The target was the ribonuclease VapC from Planctomycetota.

Target sequence: MTRRYLLDSGPASDFLFKRKGVDQRVERIKRAGAKIGICIPVLGEILGGLEASASRVASLALARRYLGKLVCWPYDRAAAQEYGRIFAELKKRGRIIQQIDTQIAAIALTLGDCTVVSYDGGLAGVPGLTVENWS

Starting nanobody, numbered sequentially along the chain: QVQLVQSGGGLVQAGGSLRLSCAASVRIESIPIMGWYRQAPGKQRELVADILDDGETIYADSGKGRFTISRDNAKNTVYLQMNRLKPEDTAVYYCHAPDSRGFFSNAWGQGTQVTVSS

Predicted complex (target, then binder):
């Protein structure tokens, strides 16, 4: 049983907007004693989307209320070092992925015992990374 | 995908009242934000009111004090009560909710005309 779940932007958005039962899964995971959250790069993507949304004020109010229920892991020096290792390995294999996905993978691998939740299949190719798709 | 079906609207004299209704194709308890927007001829669509899943409401200045947004979970419907209507409230009114299919997707109702005569 994994001890940490790191939500990519898609699942994090589904948490905020009560889509695909993600809000209920988050509650079950927390009750089981695991940590669940986002990371700073994902937070930036979420806030950018909310600032651009039709219901900007209401969406930011929603985020303020519900993001506090999630851990928010930093993108620190250790994660940046892991990023470099992942990038070089993926480049050797001809499988470069988006920068934010590499940052998410780097943070997850730095934390250890961490499953990334994502709808994108590209993260599955990162060596050592555990990925679940909750769609 | 969320579908929004509006009812209400029409012609009313200044000072009168109207109630707009918006029924959702999914349970509104699962929709964290619903709201009303309006678009007058030659103008951009603008916020009228939003209501959050906990009942918190947000109103644009133009209708503040005269308009009330509410949710009725049993009827799966959101309402906009508009009192003391003015000619400048004349517009097409749209119900809105975030769409379940994406980050920035939106579901819009079909629109309903509100015309306020002097």

All structures and effects on binding described here came from computational prediction, and none was measured in a laboratory.

The first step, isoleucine 33 to valine in the nanobody's CDR1, was predicted to diminish binding sharply. Ile33 had rested against the target's Ala58, Ser59 and Leu62, whereas the variant could not be docked reliably. Valine is one carbon shorter and may have underfilled this helical surface. The starting design remained the parent for further mutation.

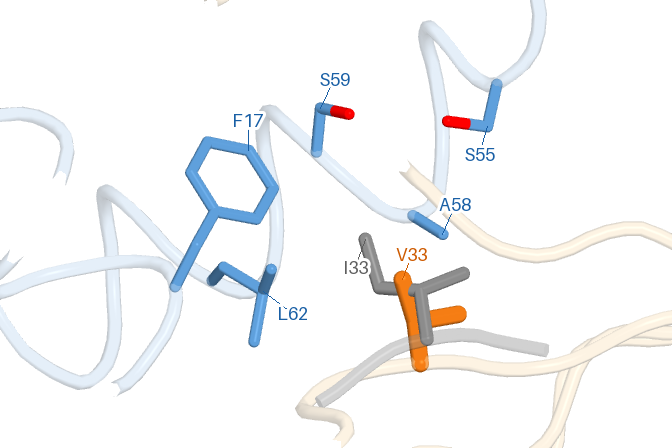
Isoleucine 33 to valine near the target's Ala58, Ser59 and Leu62, with the old side chain gray, the new one orange and target residues blue. Dashes in these pictures mark polar contacts in a single prediction; the text goes by what most predictions agree on, which may be fewer bonds.

Changing leucine 52 to aspartate in CDR2 was expected to hurt affinity severely. Leucine had touched the target's Ala58, and without it no dependable binding arrangement emerged. A charge against a nonpolar surface probably gave up water without finding a partner.

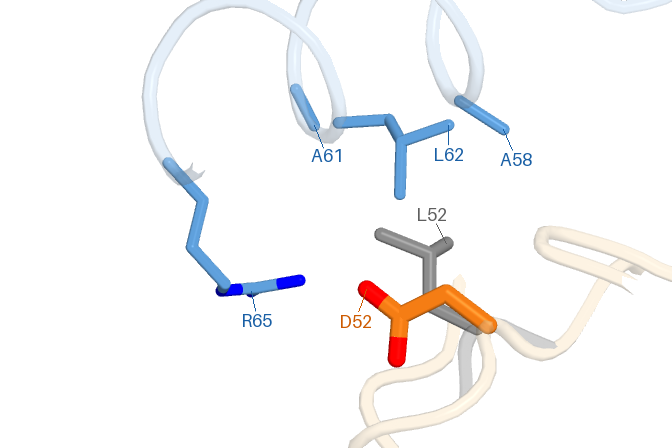
Leucine 52 to aspartate, overlaid on the parent's pose, near the target's Ala58, Ala61 and Leu62.

With aspartate 54 to tryptophan, also in CDR2, computed binding went up. Aspartate had formed a salt bridge with the target's Arg65, while the indole ring spread across Ala61, Leu62, Arg65 and Tyr66. The nanobody's Leu52 also reached the target's Leu62. Broad nonpolar coverage apparently outweighed the ion pair, and this variant became the parent.

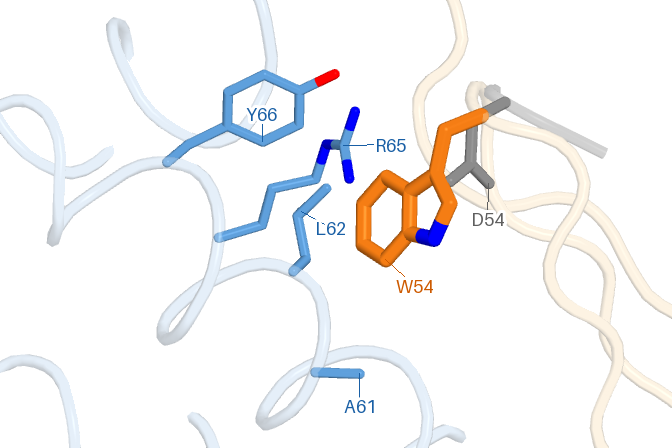
Aspartate 54 to tryptophan beside the target's Ala61, Leu62, Arg65 and Tyr66.

Serine 30 to aspartate in CDR1 left predicted binding essentially unchanged. Both side chains merely grazed the target's Phe17 and Lys18, and the added charge formed no salt bridge with the lysine. The parent was retained.

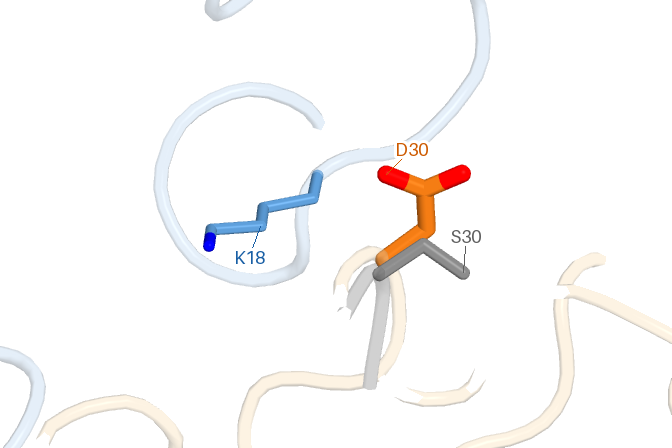
Serine 30 to aspartate near the target's Lys18.

Replacing aspartate 50 with glutamate in CDR2 was expected to reduce affinity. Either acid hydrogen-bonded to the target's Ser55 and touched Ala58. Although the nanobody's Gly102 backbone gained a bond to the target's Arg19, its Tyr37 lost one to Ser55 and its Trp54 left Ala61. The longer side chain may have nudged its neighbors out of register.

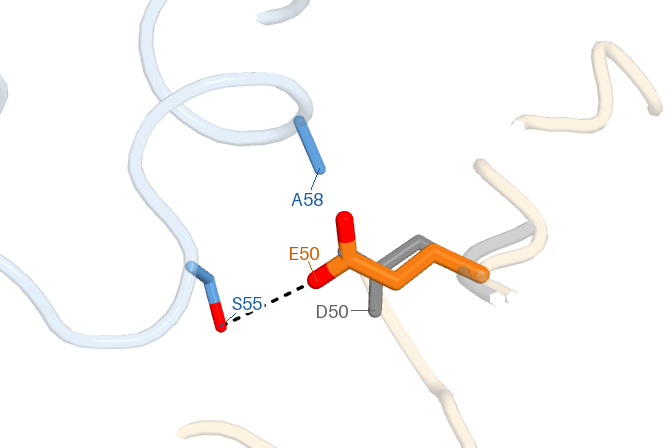
Aspartate 50 to glutamate beside the target's Ser55 and Ala58.

Computed binding went down with tryptophan 54 to glutamate. The ring's broad contact gave way to a hydrogen bond with the target's Tyr66, and the nanobody's Tyr37 and His96 lost their bonds to the target's Ser55. New salt bridges from the nanobody's Asp53 and Glu56 to the target's Arg65 apparently could not compensate.

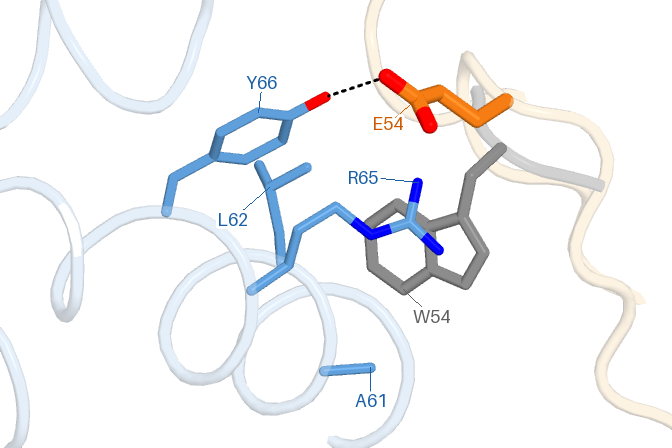
Tryptophan 54 to glutamate beside the target's Ala61, Leu62, Arg65 and Tyr66.

Leucine 52 to histidine was expected to give a much weaker binder. In this parent, leucine spanned the target's Ala58, Ala61 and Leu62; histidine reached only Ala58, adding a hydrogen bond to its backbone. The nanobody's Asp53 also lost its hold on the target's Tyr66. Like aspartate, the polar ring seemed ill suited to this patch.

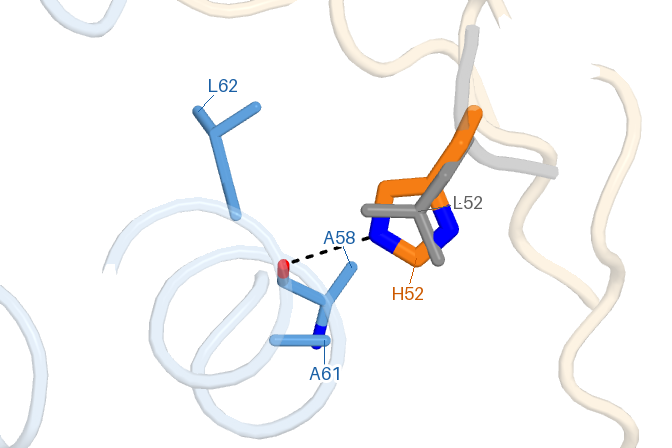
Leucine 52 to histidine beside the target's Ala58, Ala61 and Leu62.

The next step combined serine 100 to aspartate with phenylalanine 103 to arginine in CDR3, and was predicted to boost binding. Asp100 settled against the target's Arg19, which serine had only brushed. Phe103 had lacked a stable contact in the parent, whereas Arg103 lay along the target's Ser9 and Ser13, formed a salt bridge with Glu45 and bonded to Arg19 through its own backbone. Complementary charges plausibly offset the loss of the Tyr37 and His96 bonds to the target's Ser55, although neither mutation was tested alone. Both were carried forward.

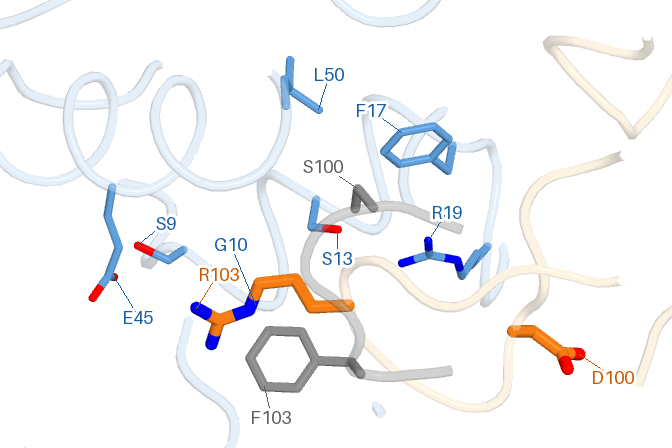
Serine 100 to aspartate and phenylalanine 103 to arginine near the target's Ser9, Ser13, Arg19 and Glu45.

Reverting tryptophan 54 to aspartate was predicted to diminish binding greatly. The salt bridge with the target's Arg65 returned, but the position no longer covered Ala61, Leu62 or Tyr66, and the nanobody's Leu52 lost the target's Leu62. Both acids tried here thus appeared to be poor substitutes for a large ring.

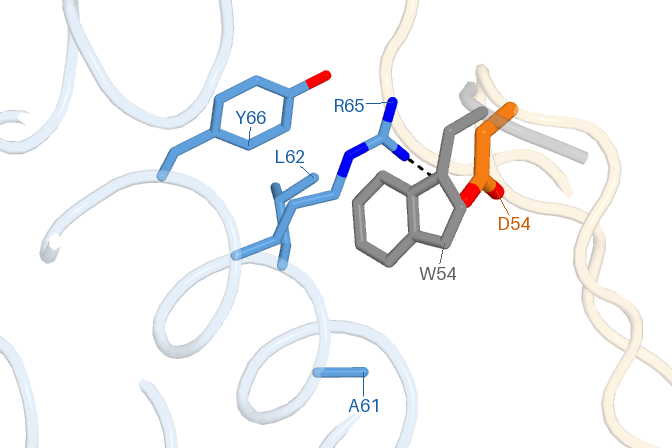
Tryptophan 54 to aspartate beside the target's Ala61, Leu62, Arg65 and Tyr66.

For proline 32 to asparagine in CDR1, computed binding went down steeply. Proline had nestled against the target's Phe17 and Leu62; asparagine held no lasting contact, and the nanobody shifted position. Proline may have supplied both a nonpolar surface and a rigid loop shape.

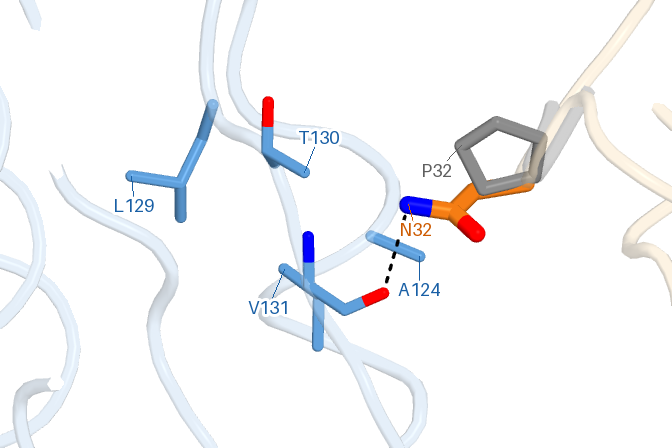
Proline 32 to asparagine, with the parent overlaid on the new pose, near the target's Ala124, Leu129, Thr130 and Val131.

Leucine 52 to tyrosine was expected to reduce affinity substantially. Tyrosine kept the target's Ala58 and Leu62 and bonded to the Ala58 backbone, but missed Ala61. The nanobody's Ile33, Asp53 and Ile58 lost contact with the target's Ser59, Tyr66 and Val57, respectively. Taken with aspartate and histidine, this suggested a site needing leucine's shape as well as its nonpolar character.

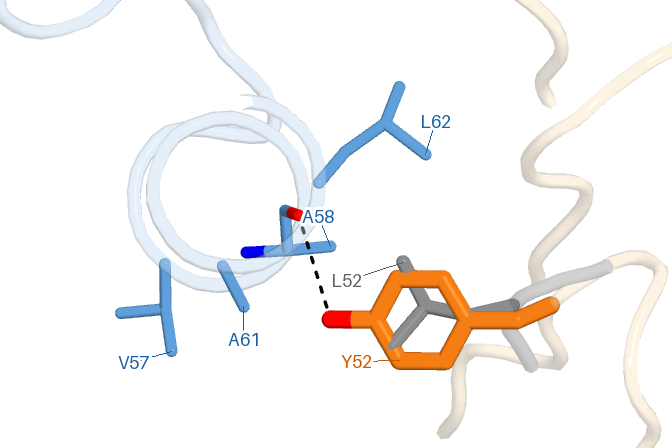
Leucine 52 to tyrosine beside the target's Val57, Ala58, Ala61 and Leu62.

Glutamate 29 to leucine in CDR1 was expected to hurt binding. Each residue made only glancing contact with the target's Lys18, so the contacts did not explain the result. Longer-range attraction to the lysine may have been lost.

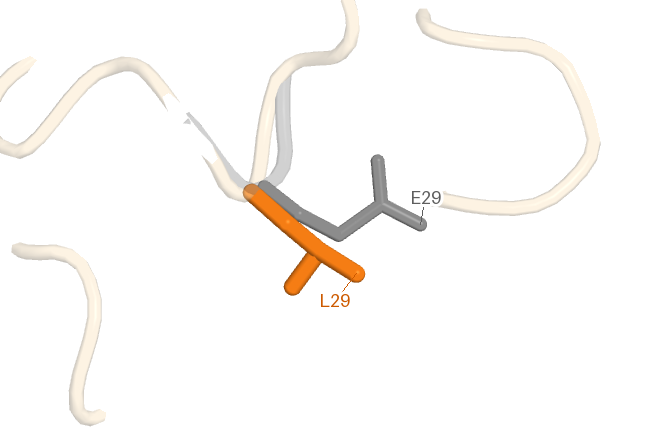
Glutamate 29 to leucine, with no target residue near enough to be drawn.

Mutating aspartate 53 to serine in CDR2 was expected to yield a far weaker binder. Aspartate had formed a salt bridge with the target's Lys18 and both touched and hydrogen-bonded to Tyr66. The short, neutral serine scarcely reached either.

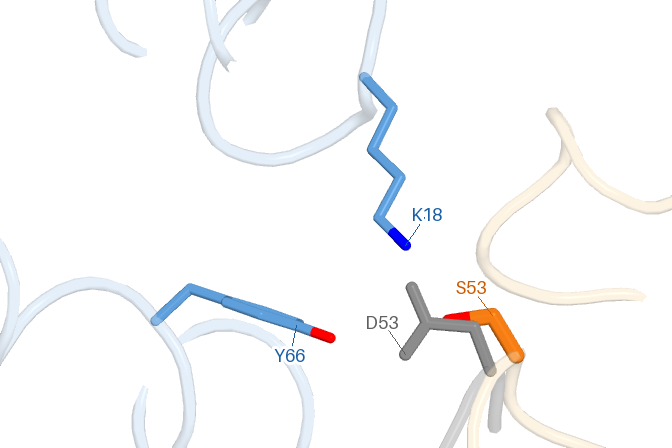
Aspartate 53 to serine beside the target's Lys18 and Tyr66.

Aspartate 53 to glutamine was predicted to diminish binding markedly. Glutamine preserved the hydrogen bond to the target's Tyr66 and touched Lys18 but could not form the salt bridge, while the nanobody's Leu52 slipped off the target's Leu62. The two neutral replacements together implied that the negative charge mattered.

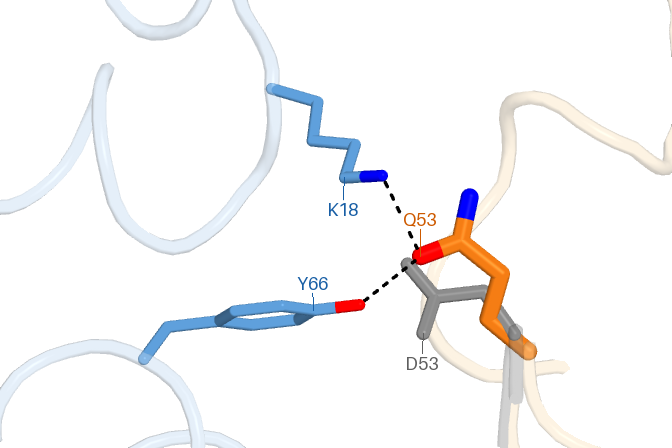
Aspartate 53 to glutamine beside the target's Lys18 and Tyr66.

Asparagine 106 to phenylalanine in CDR3 was expected to enhance affinity. Asparagine had only skimmed the target's Ala54, while the ring lay against both Ala54 and Ser55. The nanobody's Tyr37 moved its hydrogen bond from the backbone of the target's Ala54 to that of Ser55, and its Asp50 and His96 also bonded to Ser55. Although Leu52 lost the target's Ala61, the ring seemed to seat this target loop better, and the variant became the parent.

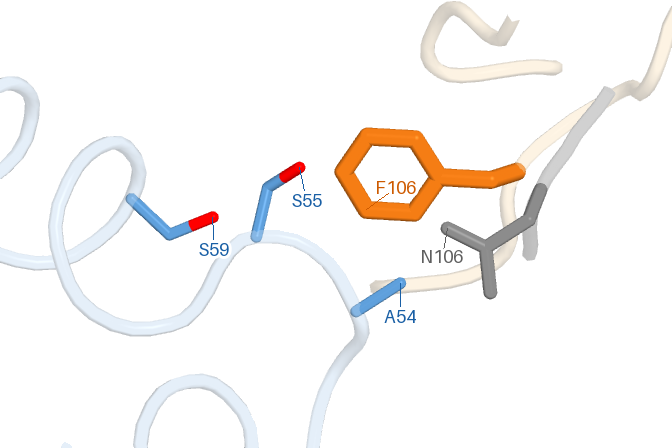
Asparagine 106 to phenylalanine near the target's Ala54, Ser55 and Ser59.

Pairing isoleucine 33 to threonine in CDR1 with phenylalanine 104 to arginine in CDR3 sent computed binding sharply down. Threonine kept the target's Ala58 and Leu62 but lost Ser59. Phe104 had filled a largely hydrophobic site formed by the target's Ser13, Phe17, Ile46, Gly49 and Leu50, whereas arginine only brushed Ser9, Ser13 and Arg19. Both mutations removed nonpolar contact, so their effects could not be separated, and neither was kept.

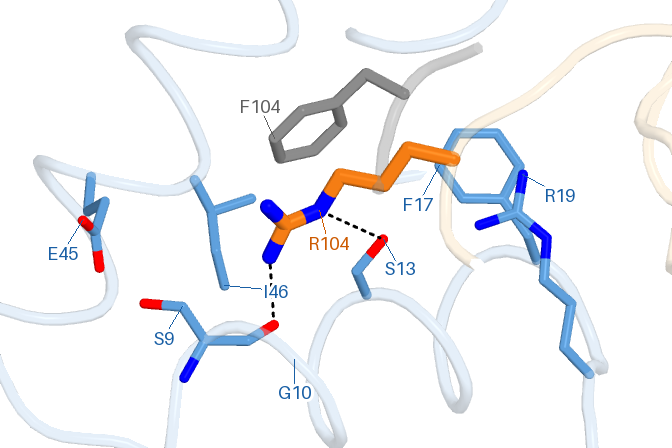
Phenylalanine 104 to arginine near the target's Ser13, Phe17, Arg19 and Ile46.

The best design overall carried Trp54, Asp100, Arg103 and Phe106. It had a confidently modelled interface and was expected to be a much stronger binder than the starting nanobody.

Final sequence: QVQLVQSGGGLVQAGGSLRLSCAASVRIESIPIMGWYRQAPGKQRELVADILDWGETIYADSGKGRFTISRDNAKNTVYLQMNRLKPEDTAVYYCHAPDDRGRFSFAWGQGTQVTVSS

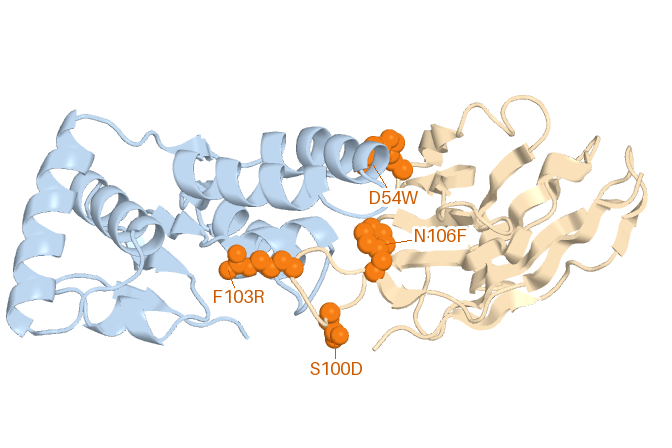
The final complex, with the target pale blue, the nanobody pale orange and side chains differing from the start shown as orange spheres.

The predictions favored close nonpolar coverage of the target helix running from Val57 to Tyr66, supplied by the nanobody's Pro32, Ile33, Leu52 and a large aromatic residue at position 54. Two further nanobody rings extended the interface: Phe104 in the site around the target's Phe17, Ile46 and Leu50, and Phe106 against the target's Ala54 and Ser55.

Charges were favored where they had well-placed partners. The nanobody's Asp53 met the target's Lys18 and Tyr66, its Asp50 did better than a longer acid beside the target's Ser55, and its Asp100 and Arg103, judged only as a pair, faced the target's Arg19 and Glu45. The predictions argued against shortening the nanobody's Ile33, replacing Pro32 or Leu52 with polar side chains, neutralizing Asp53 or Glu29, and trading Trp54 for an acid, even one that paired with the target's Arg65.